# Walk-through of a designed minibinder against a lipocalin-like domain protein from Polaribacter

The target is a lipocalin-like domain-containing protein from an unclassified Polaribacter.

Target sequence: MFFLFFISFNLNSQNINENLIGVWSFKSNLSKNHFILSKEDSLTIKNIGYQFLENKKLIVRHFVNTRICMMSDLRFKNYKKGSWKIENDILSITWLKNKNNIKEKWIIYNCSREELEIKIIDYQIKN

Starting binder sequence: GIERAFDDLIDGLGDDPPALAQVKYLHRRYRQLRPTPEQDARIRRSAAYVSSLLAGFREEDDSEIRQIYAVMIVKELRSLLIALGDAALAFDAD

Computed backbone of the complex, before any changes:
Amino acid sequence: MFFLFFISFNLNSQNINENLIGVWSFKSNLSKNHFILSKEDSLTIKNIGYQFLENKKLIVRHFVNTRICMMSDLRFKNYKKGSWKIENDILSITWLKNKNNIKEKWIIYNCSREELEIKIIDYQIKN
Amino acid sequence: GIERAFDDLIDGLGDDPPALAQVKYLHRRYRQLRPTPEQDARIRRSAAYVSSLLAGFREEDDSEIRQIYAVMIVKELRSLLIALGDAALAFDAD
């Protein structure tokens, strides 16, 4: 039993494009801008979230910074004009929040069907 | 402790009025609970975690990344209070 090749595949590191499809929300923070996201059924969550679509389109759910604060929870809105692409494990994201064109870059450390581990390495806001 | 974490959050989130309002609200609700000694480990974990999230919030200049940290803080505090037996928050979590 000497050569028990532990083929513990991170099989889906090369299938990131397929596994990424769907809705993700922020679950935990490991260190500066290093997050774990979890899979969700829909983008109706009380959280910040990203929906990656098969046609490279993107919908972002983000916090609405309003002076009206409901006692029950924070408020969120879906922004439907976004796009994404992956090159060499770098996920590039572009989306429009009102008048602001937002560009993000994430390193993807792991993307299974249920868990996405990323680090936000670039964030640009252009009016 | 958790009370210091609440104080630090209230001092540090002044730039995000909706998150600050939620933290103050959850602080009031926390003070109405009576945690058991068996819950101390859970409370310490949340206190340490929200303090680290606040550090991330304070270090980040980008307002949209700051919102990620702020939302995570509020969600962790709500999760803690639910775990400590806040029935009203548990009902609203749906």
């Amino acid at each position: 039993m000497f050569f028990l090749f532990f083929i513990s595949f991170n099989l889906n590191s090369q299938n990131i494009n397929e596994n990424l499809i769907g809705v993700w929300s922020f679950k935990s923070n490991l260190s500066k801008n290093h997050f774990i996201l979890s899979k969700e059924d829909s983008l109706t969550i009380k959280n910040i979230g990203y929906q990656f679509l098969e046609n490279k389109k993107l919908i972002v759910r983000h916090f609405v910074n309003t002076r009206i604060c409901m006692m029950s929870d924070l408020r969120f809105k879906n922004y439907k004009k976004g796009s994404w692409k992956i090159e060499n494990d770098i996920l590039s994201i572009t989306w429009l929040k009102n008048k602001n064109n937002i560009k993000e870059k994430w390193i993807i450390y792991n993307c299974s069907r249920e868990e996405l581990e990323i680090k936000i390495i670039d964030y640009q806001i252009k009016n | 402790g958790i009370e210091r974490a609440f104080d630090d959050l209230i001092d540090g989130l002044g730039d995000d009025p909706p998150a600050l309002a939620q933290v103050k609200y959850l602080h009031r609700r926390y003070r109405q609970l009576r945690p058991t000694p068996e819950q101390d480990a859970r409370i310490r974990r949340s206190a340490a975690y929200v303090s680290s999230l606040l550090a991330g919030f304070r270090e980040e200049d980008d307002s949209e990344i700051r919102q990620i940290y702020a939302v995570m803080i509020v969600k962790e505090l709500r999760s803690l209070l639910i775990a400590l037996g806040d029935a009203a928050l548990a009902f609203d979590a749906d």

Every structure and every binding outcome described below came from a structure prediction model, and none was measured in the laboratory.

1. The first variant carried D92->L, in the binder's last helix. Where D92->L was made, this binder's affinity was predicted to slip relative to the parent, meaning the best design so far, which here was the starting design. In the parent, D92 used its backbone to hydrogen bond with the target's K46. L92 had no steady target contact, and nearby P18 lost its packing on F63. The lost bond did not involve the aspartate side chain, so the contacts explain the result only weakly. The parent stayed as it was.

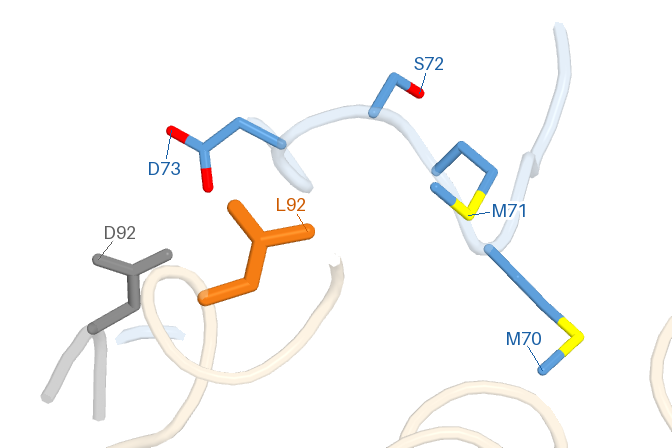
Close-up of D92->L, with the old side chain in gray, the new one in orange and target residues M70, M71, S72 and D73 in blue. Only one of the repeated predictions is pictured each time, with dashes for its possible hydrogen bonds; some don't hold up in repeat predictions, and the text doesn't count them.

2. This variant combined D16->Q and D61->E, both in loops, with E64->H in helix 4. In terms of binding, the trio was predicted to be an improvement over the parent. E64 had formed a salt bridge with the target's K97, a hydrogen bond with H62, and packing against H62, K97 and Y123. H64 gave up the salt bridge but kept the packing, extended it to I102 and I125, and hydrogen bonded with K97 and Y123. Q16 made only light contact with F63 and N65, and E61 made none. A neutral polar side chain may suit this mixed polar and greasy patch, but the three changes were not separated. This variant became the new parent.

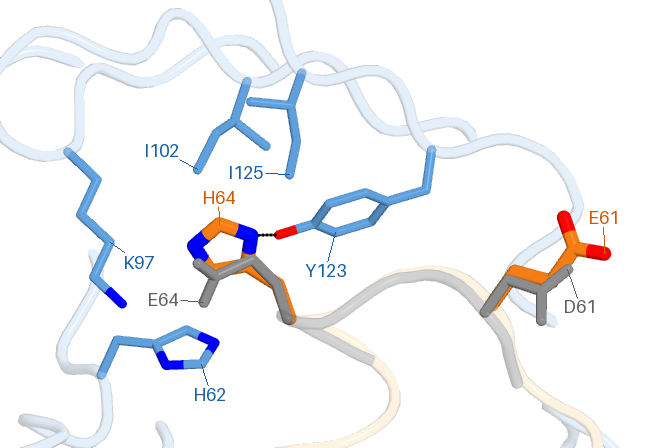
Close-up of E64->H and D61->E, with target residues H62, K97, I102, Y123 and I125.

3. The next variant joined P18->A in helix 2 with I43->R and G56->N in helix 3. Relative to the parent, the set seemed, by prediction, to favor complex formation with the target. A18 kept the packing of P18 on the target's F63 and N65 and added a backbone hydrogen bond to N65. N56 supplied a side chain where glycine had none, hydrogen bonding with N29 and packing on K32. R43 touched nothing on the target. The likely reason is the added polar contact at positions 18 and 56, though credit cannot be divided between them. This variant became the parent.

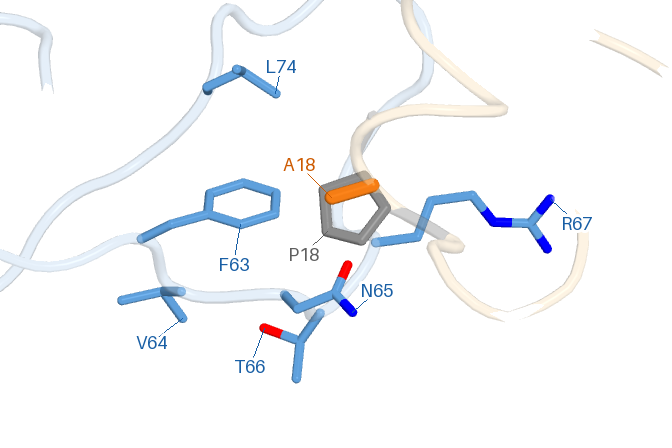
Close-up of P18->A, with target residues F63, V64, N65, T66, R67 and L74.

4. Three changes came together here: N56->E in helix 3, and Y69->L and V74->L in helix 4. Introduced into the binder, they gave an affinity predicted to be badly compromised. Y69 had hydrogen bonded with the target's N33, both side chain and backbone, while packing on F35. L69 kept F35 and added N29, but lost both hydrogen bonds. E56 lost the bond to N29 and made only light contact there, and L74 of the binder touched the target's own L74 more lightly than valine had. Contacts from P17 and A18 to N65 also disappeared. Lost polar contacts plausibly contributed, but the variant does not say which change mattered most. The parent was kept.

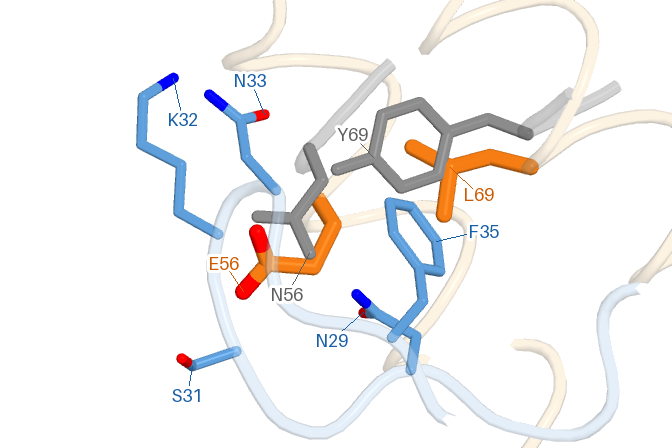
Close-up of Y69->L and N56->E, with target residues N29, S31, K32, N33 and F35.

5. This variant changed three neighbors in helix 4: I68->V, V71->F and M72->T. The model said the combination weakened the predicted interface with the target by a large margin. I68 had packed on the target's F26, F35 and I48, and the smaller V68 lost I48. M72 had packed on S28, N29 and F35, whereas T72 had no steady contact. F71 held on to I48, F63, L74 and F76 and even added N47. The loss of greasy surface at 68 and 72 is a reasonable suspect, but the larger ring at 71 cannot be excluded. The parent was kept.

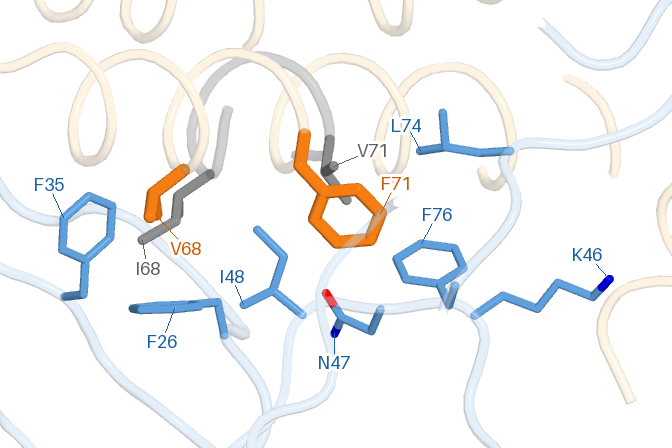
Close-up of V71->F and I68->V, with target residues F26, F35, K46, N47, I48, L74 and F76.

6. A single change, Q22->A, was made in helix 2. The complex formed by the target and the binder bearing Q22->A was predicted to be likely no different from the parent's. Q22 had hydrogen bonded with the backbone of the target's M70 and S72 and packed on L74, while A22 only packed on S72. Close by, R78 exchanged its salt bridge with D73 for a hydrogen bond to S72. That so much polar contact could go at little predicted cost suggests that this edge contributes modestly. The parent was kept.

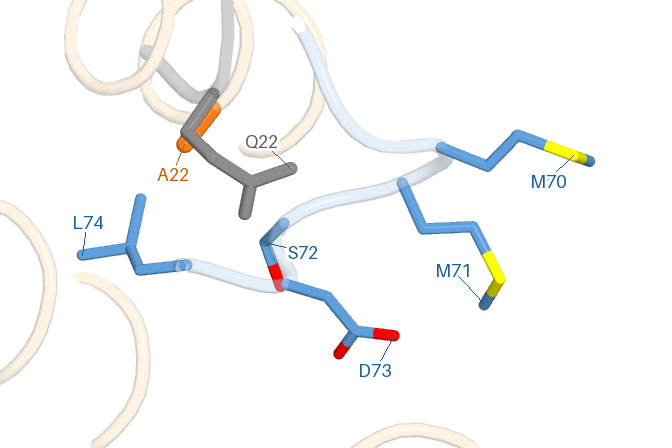
Close-up of Q22->A, with target residues M70, M71, S72, D73 and L74.

7. D92->L was made again, this time on the current parent. Where D92->L was made, this binder's affinity was predicted to be preserved. As before, the backbone hydrogen bond from D92 to the target's K46 was lost, and L92 touched K46 only lightly. H64 meanwhile gained hydrogen bonds with K97 and Y123. The same change had been predicted to do harm in the starting design, so its effect seems to depend on the rest of the binder, and the contacts do not show why. The parent was kept.

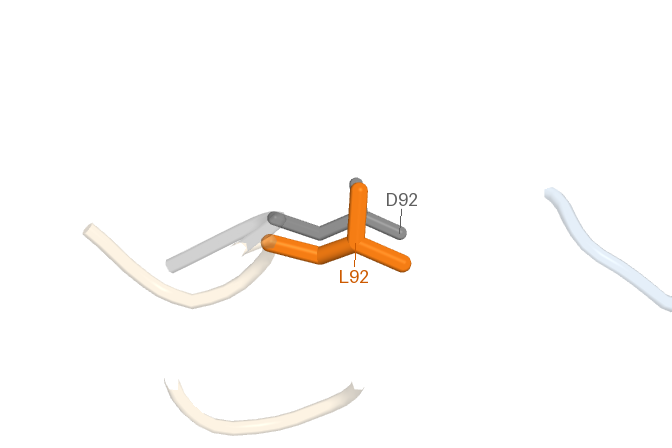
Close-up of D92->L, with no target residue close enough to be drawn.

8. Here Y69->L, in helix 4, was made alone. In terms of binding, Y69->L was predicted to be a step backward from the parent. L69 still packed on the target's F35 and picked up N29, but the hydrogen bonds to the side chain and backbone of N33 were gone. E60 also lost its hydrogen bond with N33, although it gained a salt bridge with K32. The inference is that a greasy side chain is not enough here, because leucine lacks the polar hydroxyl of tyrosine. The drop was smaller than that of the earlier triple containing Y69->L, so its partners probably added to the harm. The parent was kept.

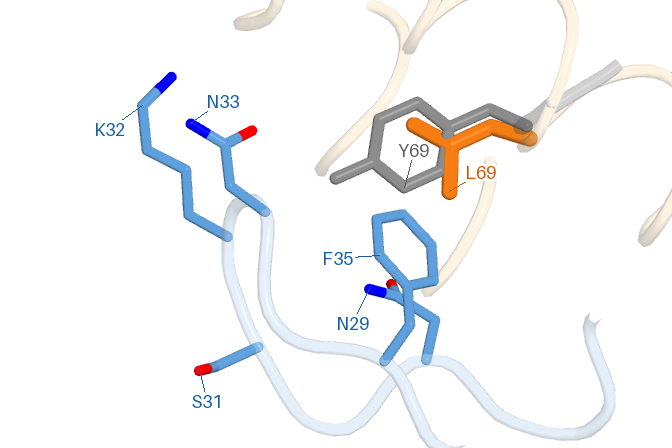
Close-up of Y69->L, with target residues N29, S31, K32, N33 and F35.

9. This variant held Y25->R in helix 2, D62->S in the loop before helix 4, and I65->L at that helix's start. Relative to the parent, the three changes seemed, by prediction, to leave complex formation with the target unaffected. Y25 had packed on the target's M70 and M71, and R25 kept only M71. S62 touched Y123 more lightly than D62 had. L65 exchanged N33 for Y123 while staying on I120. The long side chain of arginine and the similar greasiness of leucine and isoleucine may explain the tolerance, though small opposing effects could also cancel. The parent was kept.

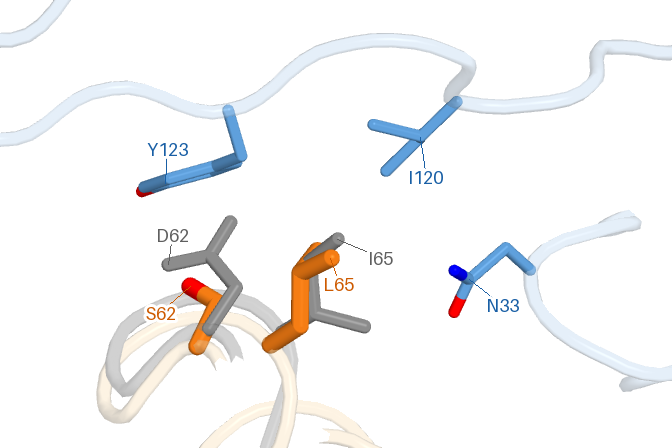
Close-up of I65->L and D62->S, with target residues N33, I120 and Y123.

10. V71->Y was tested alone, in the middle of helix 4. Introduced into the binder, V71->Y gave an affinity predicted to be severely compromised. V71 had packed on the target's I48, F63, L74 and F76. Y71 kept three of these and exchanged L74 for N47, so the site itself was not short of contact. Farther off, P17 lost N65, and A18 lost both F63 and N65. The probable cause is size: a bulky ring in a space that suited valine may have pushed helix 2 off its contacts. The parent was kept.

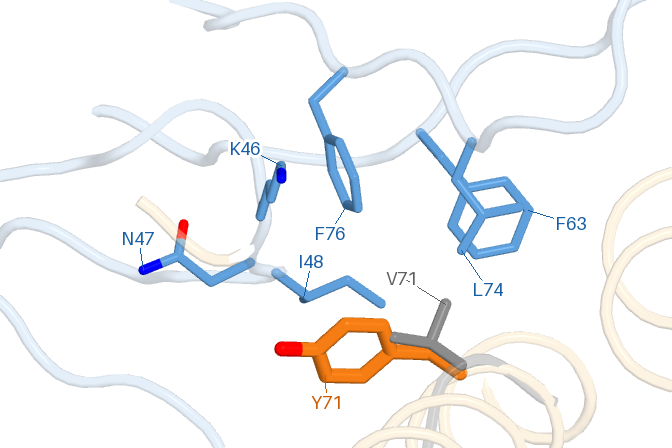
Close-up of V71->Y, with target residues K46, N47, I48, F63, L74 and F76.

11. Three changes were combined: Y25->F in helix 2, E59->M at the end of helix 3, and D62->E in the adjoining loop. The model said they left the predicted interface with the target intact. F25 packed on the target's M70 and M71 just as tyrosine had, which suggests that the hydroxyl does little there. M59 exchanged a backbone hydrogen bond to K32 for packing on it. E62 stayed on Y123 and reached I125. The parent was kept.

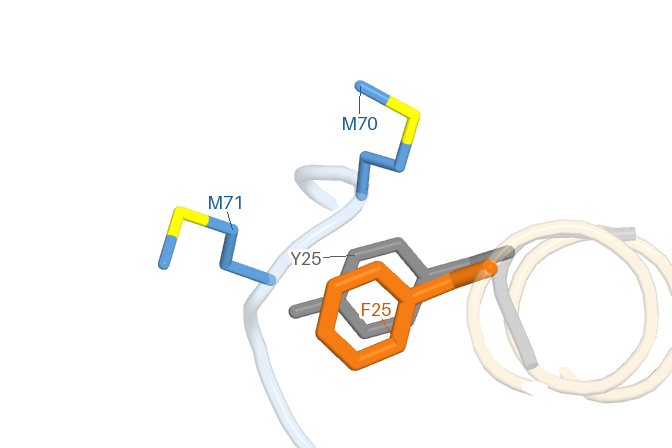
Close-up of Y25->F, with target residues M70 and M71.

12. D94->H altered the binder's final residue. The complex formed by the target and the binder bearing D94->H was predicted to be likely no different from the parent's. D94 had only grazed the target's K46, and H94 had no steady contact. With so little touching before or after, there was little to lose. The parent was kept.

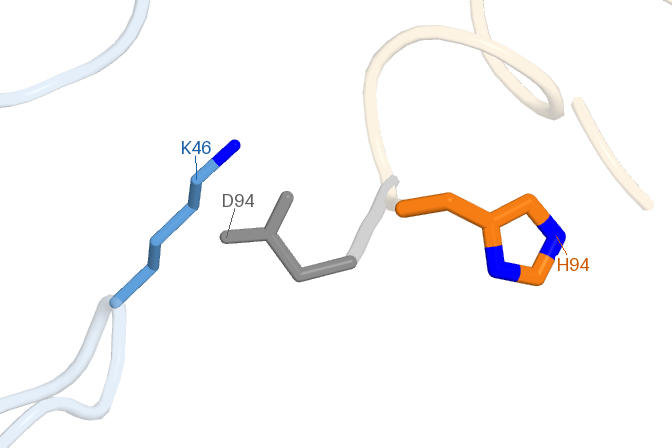
Close-up of D94->H, with target residue K46.

13. H64->Q was made alone in helix 4. Where H64->Q was made, this binder's affinity was predicted to be preserved. In the parent, H64 hydrogen bonded with the target's Y50, H62 and E104 and packed on H62, W95 and Y123. Q64 made fewer contacts, a hydrogen bond with K97 and packing on Y123. Both side chains are polar, and that shared character may be enough here, without a need for an aromatic ring. The parent was kept.

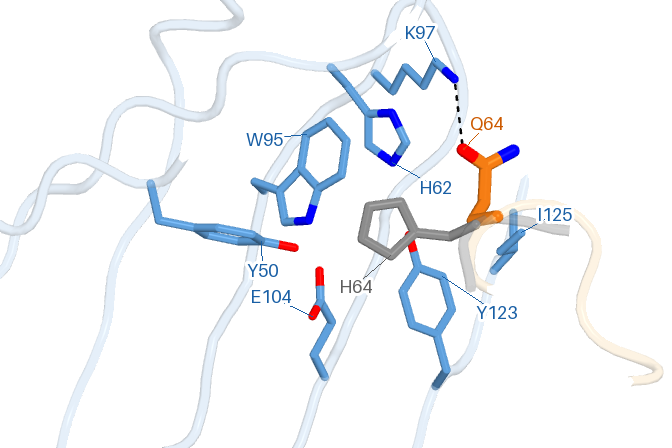
Close-up of H64->Q, with target residues Y50, H62, W95, K97, E104, Y123 and I125.

14. This variant carried A19->V in helix 2, with Y69->H and V71->E in helix 4. In terms of binding, the trio was predicted to be a long step backward from the parent. The model could not place the complex with confidence, so there are no new contacts to read. In the parent, A19 only brushed the target, Y69 held N33 and F35, and V71 sat among I48, F63, L74 and F76. Putting a charged glutamate into that greasy cluster is a likely problem, but the changes were not separated. The parent was kept.

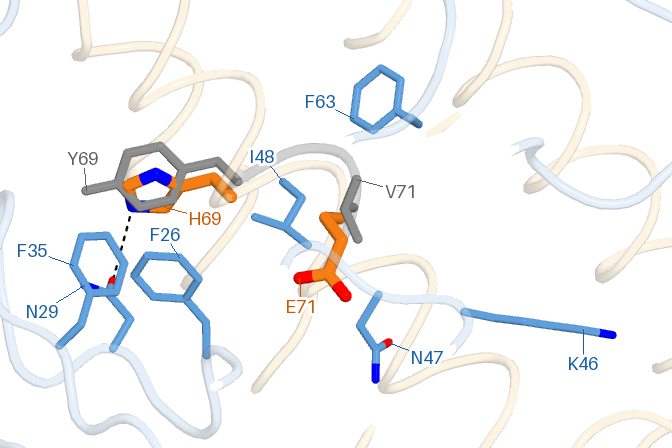
Close-up of V71->E and Y69->H, with target residues F26, N29, F35, K46, N47, I48 and F63.

15. Here P17->R and Y25->I in helix 2 were joined by L53->T in helix 3. Relative to the parent, the set seemed, by prediction, to strongly disfavor complex formation with the target. P17 had packed on the target's N65, and R17 had no steady contact. I25 lost both M70 and M71, unlike the arginine and phenylalanine tried there earlier. T53, smaller and more polar than leucine, only brushed N29, and Y49 lost its hydrogen bond to the backbone of N29. Contact was lost at all three sites, so no single change can be blamed. The parent was kept.

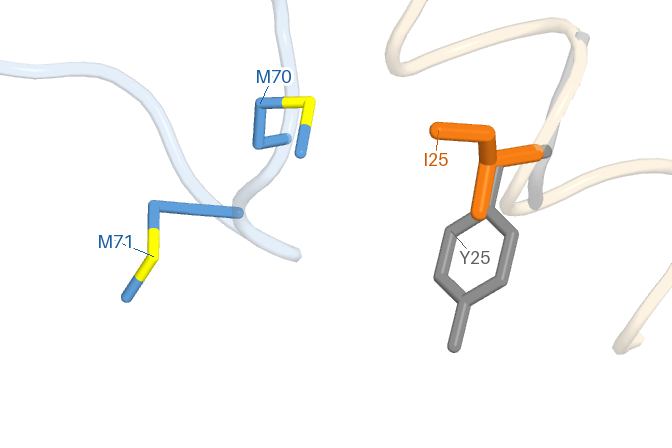
Close-up of Y25->I, with target residues M70 and M71.

16. Q22->A, D62->N and H64->Q were combined, touching helix 2, the loop and helix 4. Introduced into the binder, they gave an affinity predicted to be conserved. A22 made only light contact with the target's S72 and L74. N62 packed on Y123 as D62 had and added a hydrogen bond to its backbone. Q64 hydrogen bonded with K97 and packed on Y123 and I125. Q22->A and H64->Q had each looked neutral alone, and together with D62->N they still did, which supports the view that these positions are forgiving. The parent was kept.

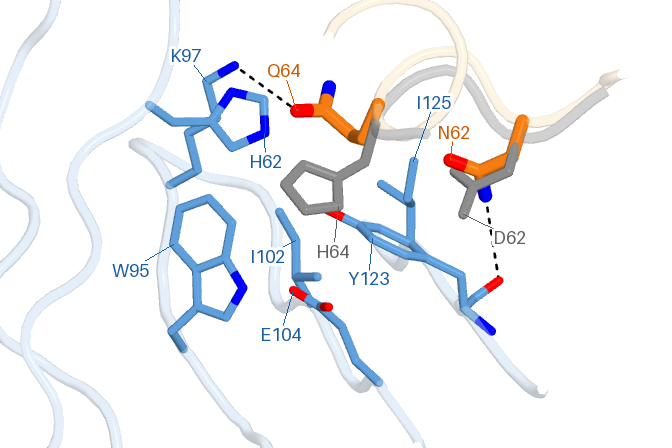
Close-up of H64->Q and D62->N, with target residues H62, W95, K97, I102, E104, Y123 and I125.

17. This variant brought together A19->I in helix 2, Y49->R in helix 3 and I68->K in helix 4. The model said the combination greatly weakened the predicted interface with the target. I19 packed on the target's F63 and L74, more than alanine had managed. R49 lost the hydrogen bond to the backbone of N29. K68 lost F35 but still lay against F26 and I48, and it hydrogen bonded with Y50 and H62. A likely contributor is the cost of burying lysine's charge among greasy residues, though the other two changes may share the blame. The parent was kept.

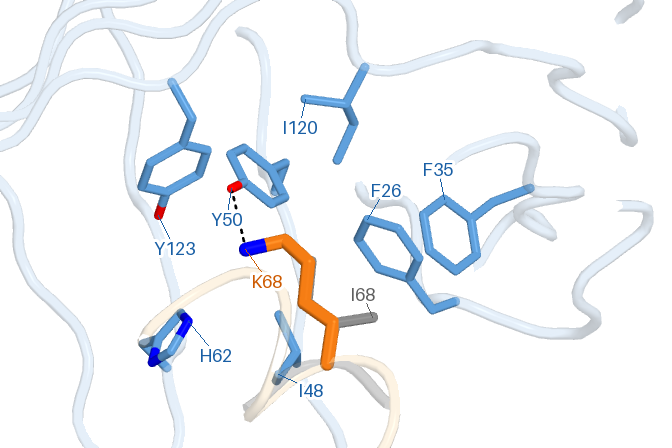
Close-up of I68->K, with target residues F26, F35, I48, Y50, H62, I120 and Y123.

18. D62->A was made alone in the loop before helix 4. The complex formed by the target and the binder bearing D62->A was predicted to be likely tighter than the parent's. A62 still packed on the target's Y123, so the shorter side chain gave up no contact there. Elsewhere, Q16 packed on N65, H64 made a backbone hydrogen bond to H62, and Q67 hydrogen bonded with K97. Losing the negative charge may have helped, but serine and asparagine, also neutral, brought no visible gain in their combinations, so the contacts leave the cause uncertain. This variant became the parent.

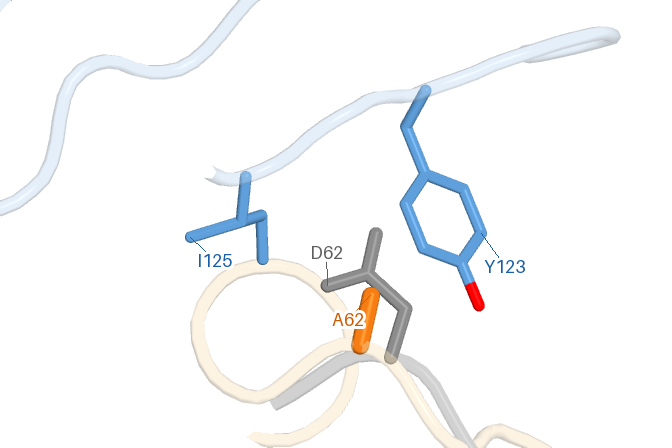
Close-up of D62->A, with target residues Y123 and I125.

The best design overall was this last one, carrying D16->Q, P18->A, I43->R, G56->N, D61->E, D62->A and E64->H. Its affinity was predicted to be far better than that of the starting design, with a confidently modelled interface.

Final binder sequence: GIERAFDDLIDGLGDQPAALAQVKYLHRRYRQLRPTPEQDARRRRSAAYVSSLLANFREEEASHIRQIYAVMIVKELRSLLIALGDAALAFDAD

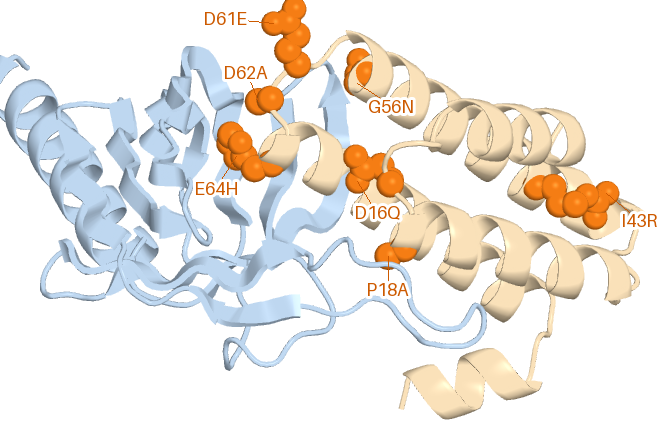
The whole final complex, with the target in pale blue, the binder in pale orange and the side chains that differ from the start shown as orange spheres.

**What this target wants from a binder**

The predictions favor a helix 4 that lays a greasy face on the target. Position 71 calls for a compact greasy side chain against I48, F63, L74 and F76: tyrosine alone was predicted to do great harm, and phenylalanine and glutamate appeared only in combinations that fared badly. Positions 68 and 72, on F26, F35, I48, S28 and N29, appear to want isoleucine and methionine, though their replacements were never tested alone. Position 69 wants a side chain that is both greasy and polar. Tyrosine packs on F35 and bonds with N33, and leucine alone was predicted to be worse.

Around this core, the predictions favor small, close contacts near N65, with alanine at 18, and asparagine at 56 beside N29 and K32, although those two gains arrived together. Leucine at 53 and tyrosine at 49 also touch N29, and their replacements appeared only in poor combinations. At 62, alanine was the one change predicted to help by itself. Position 64 accepts histidine or glutamine, and 22 tolerates alanine. Position 25 took arginine or phenylalanine in neutral combinations, while isoleucine appeared only in a poor one. The end of the chain matters little in the later design. What the predictions advise against most clearly is extra bulk at 71 and the loss of tyrosine at 69; charge within the greasy core also looks unwise, though it was never tested alone.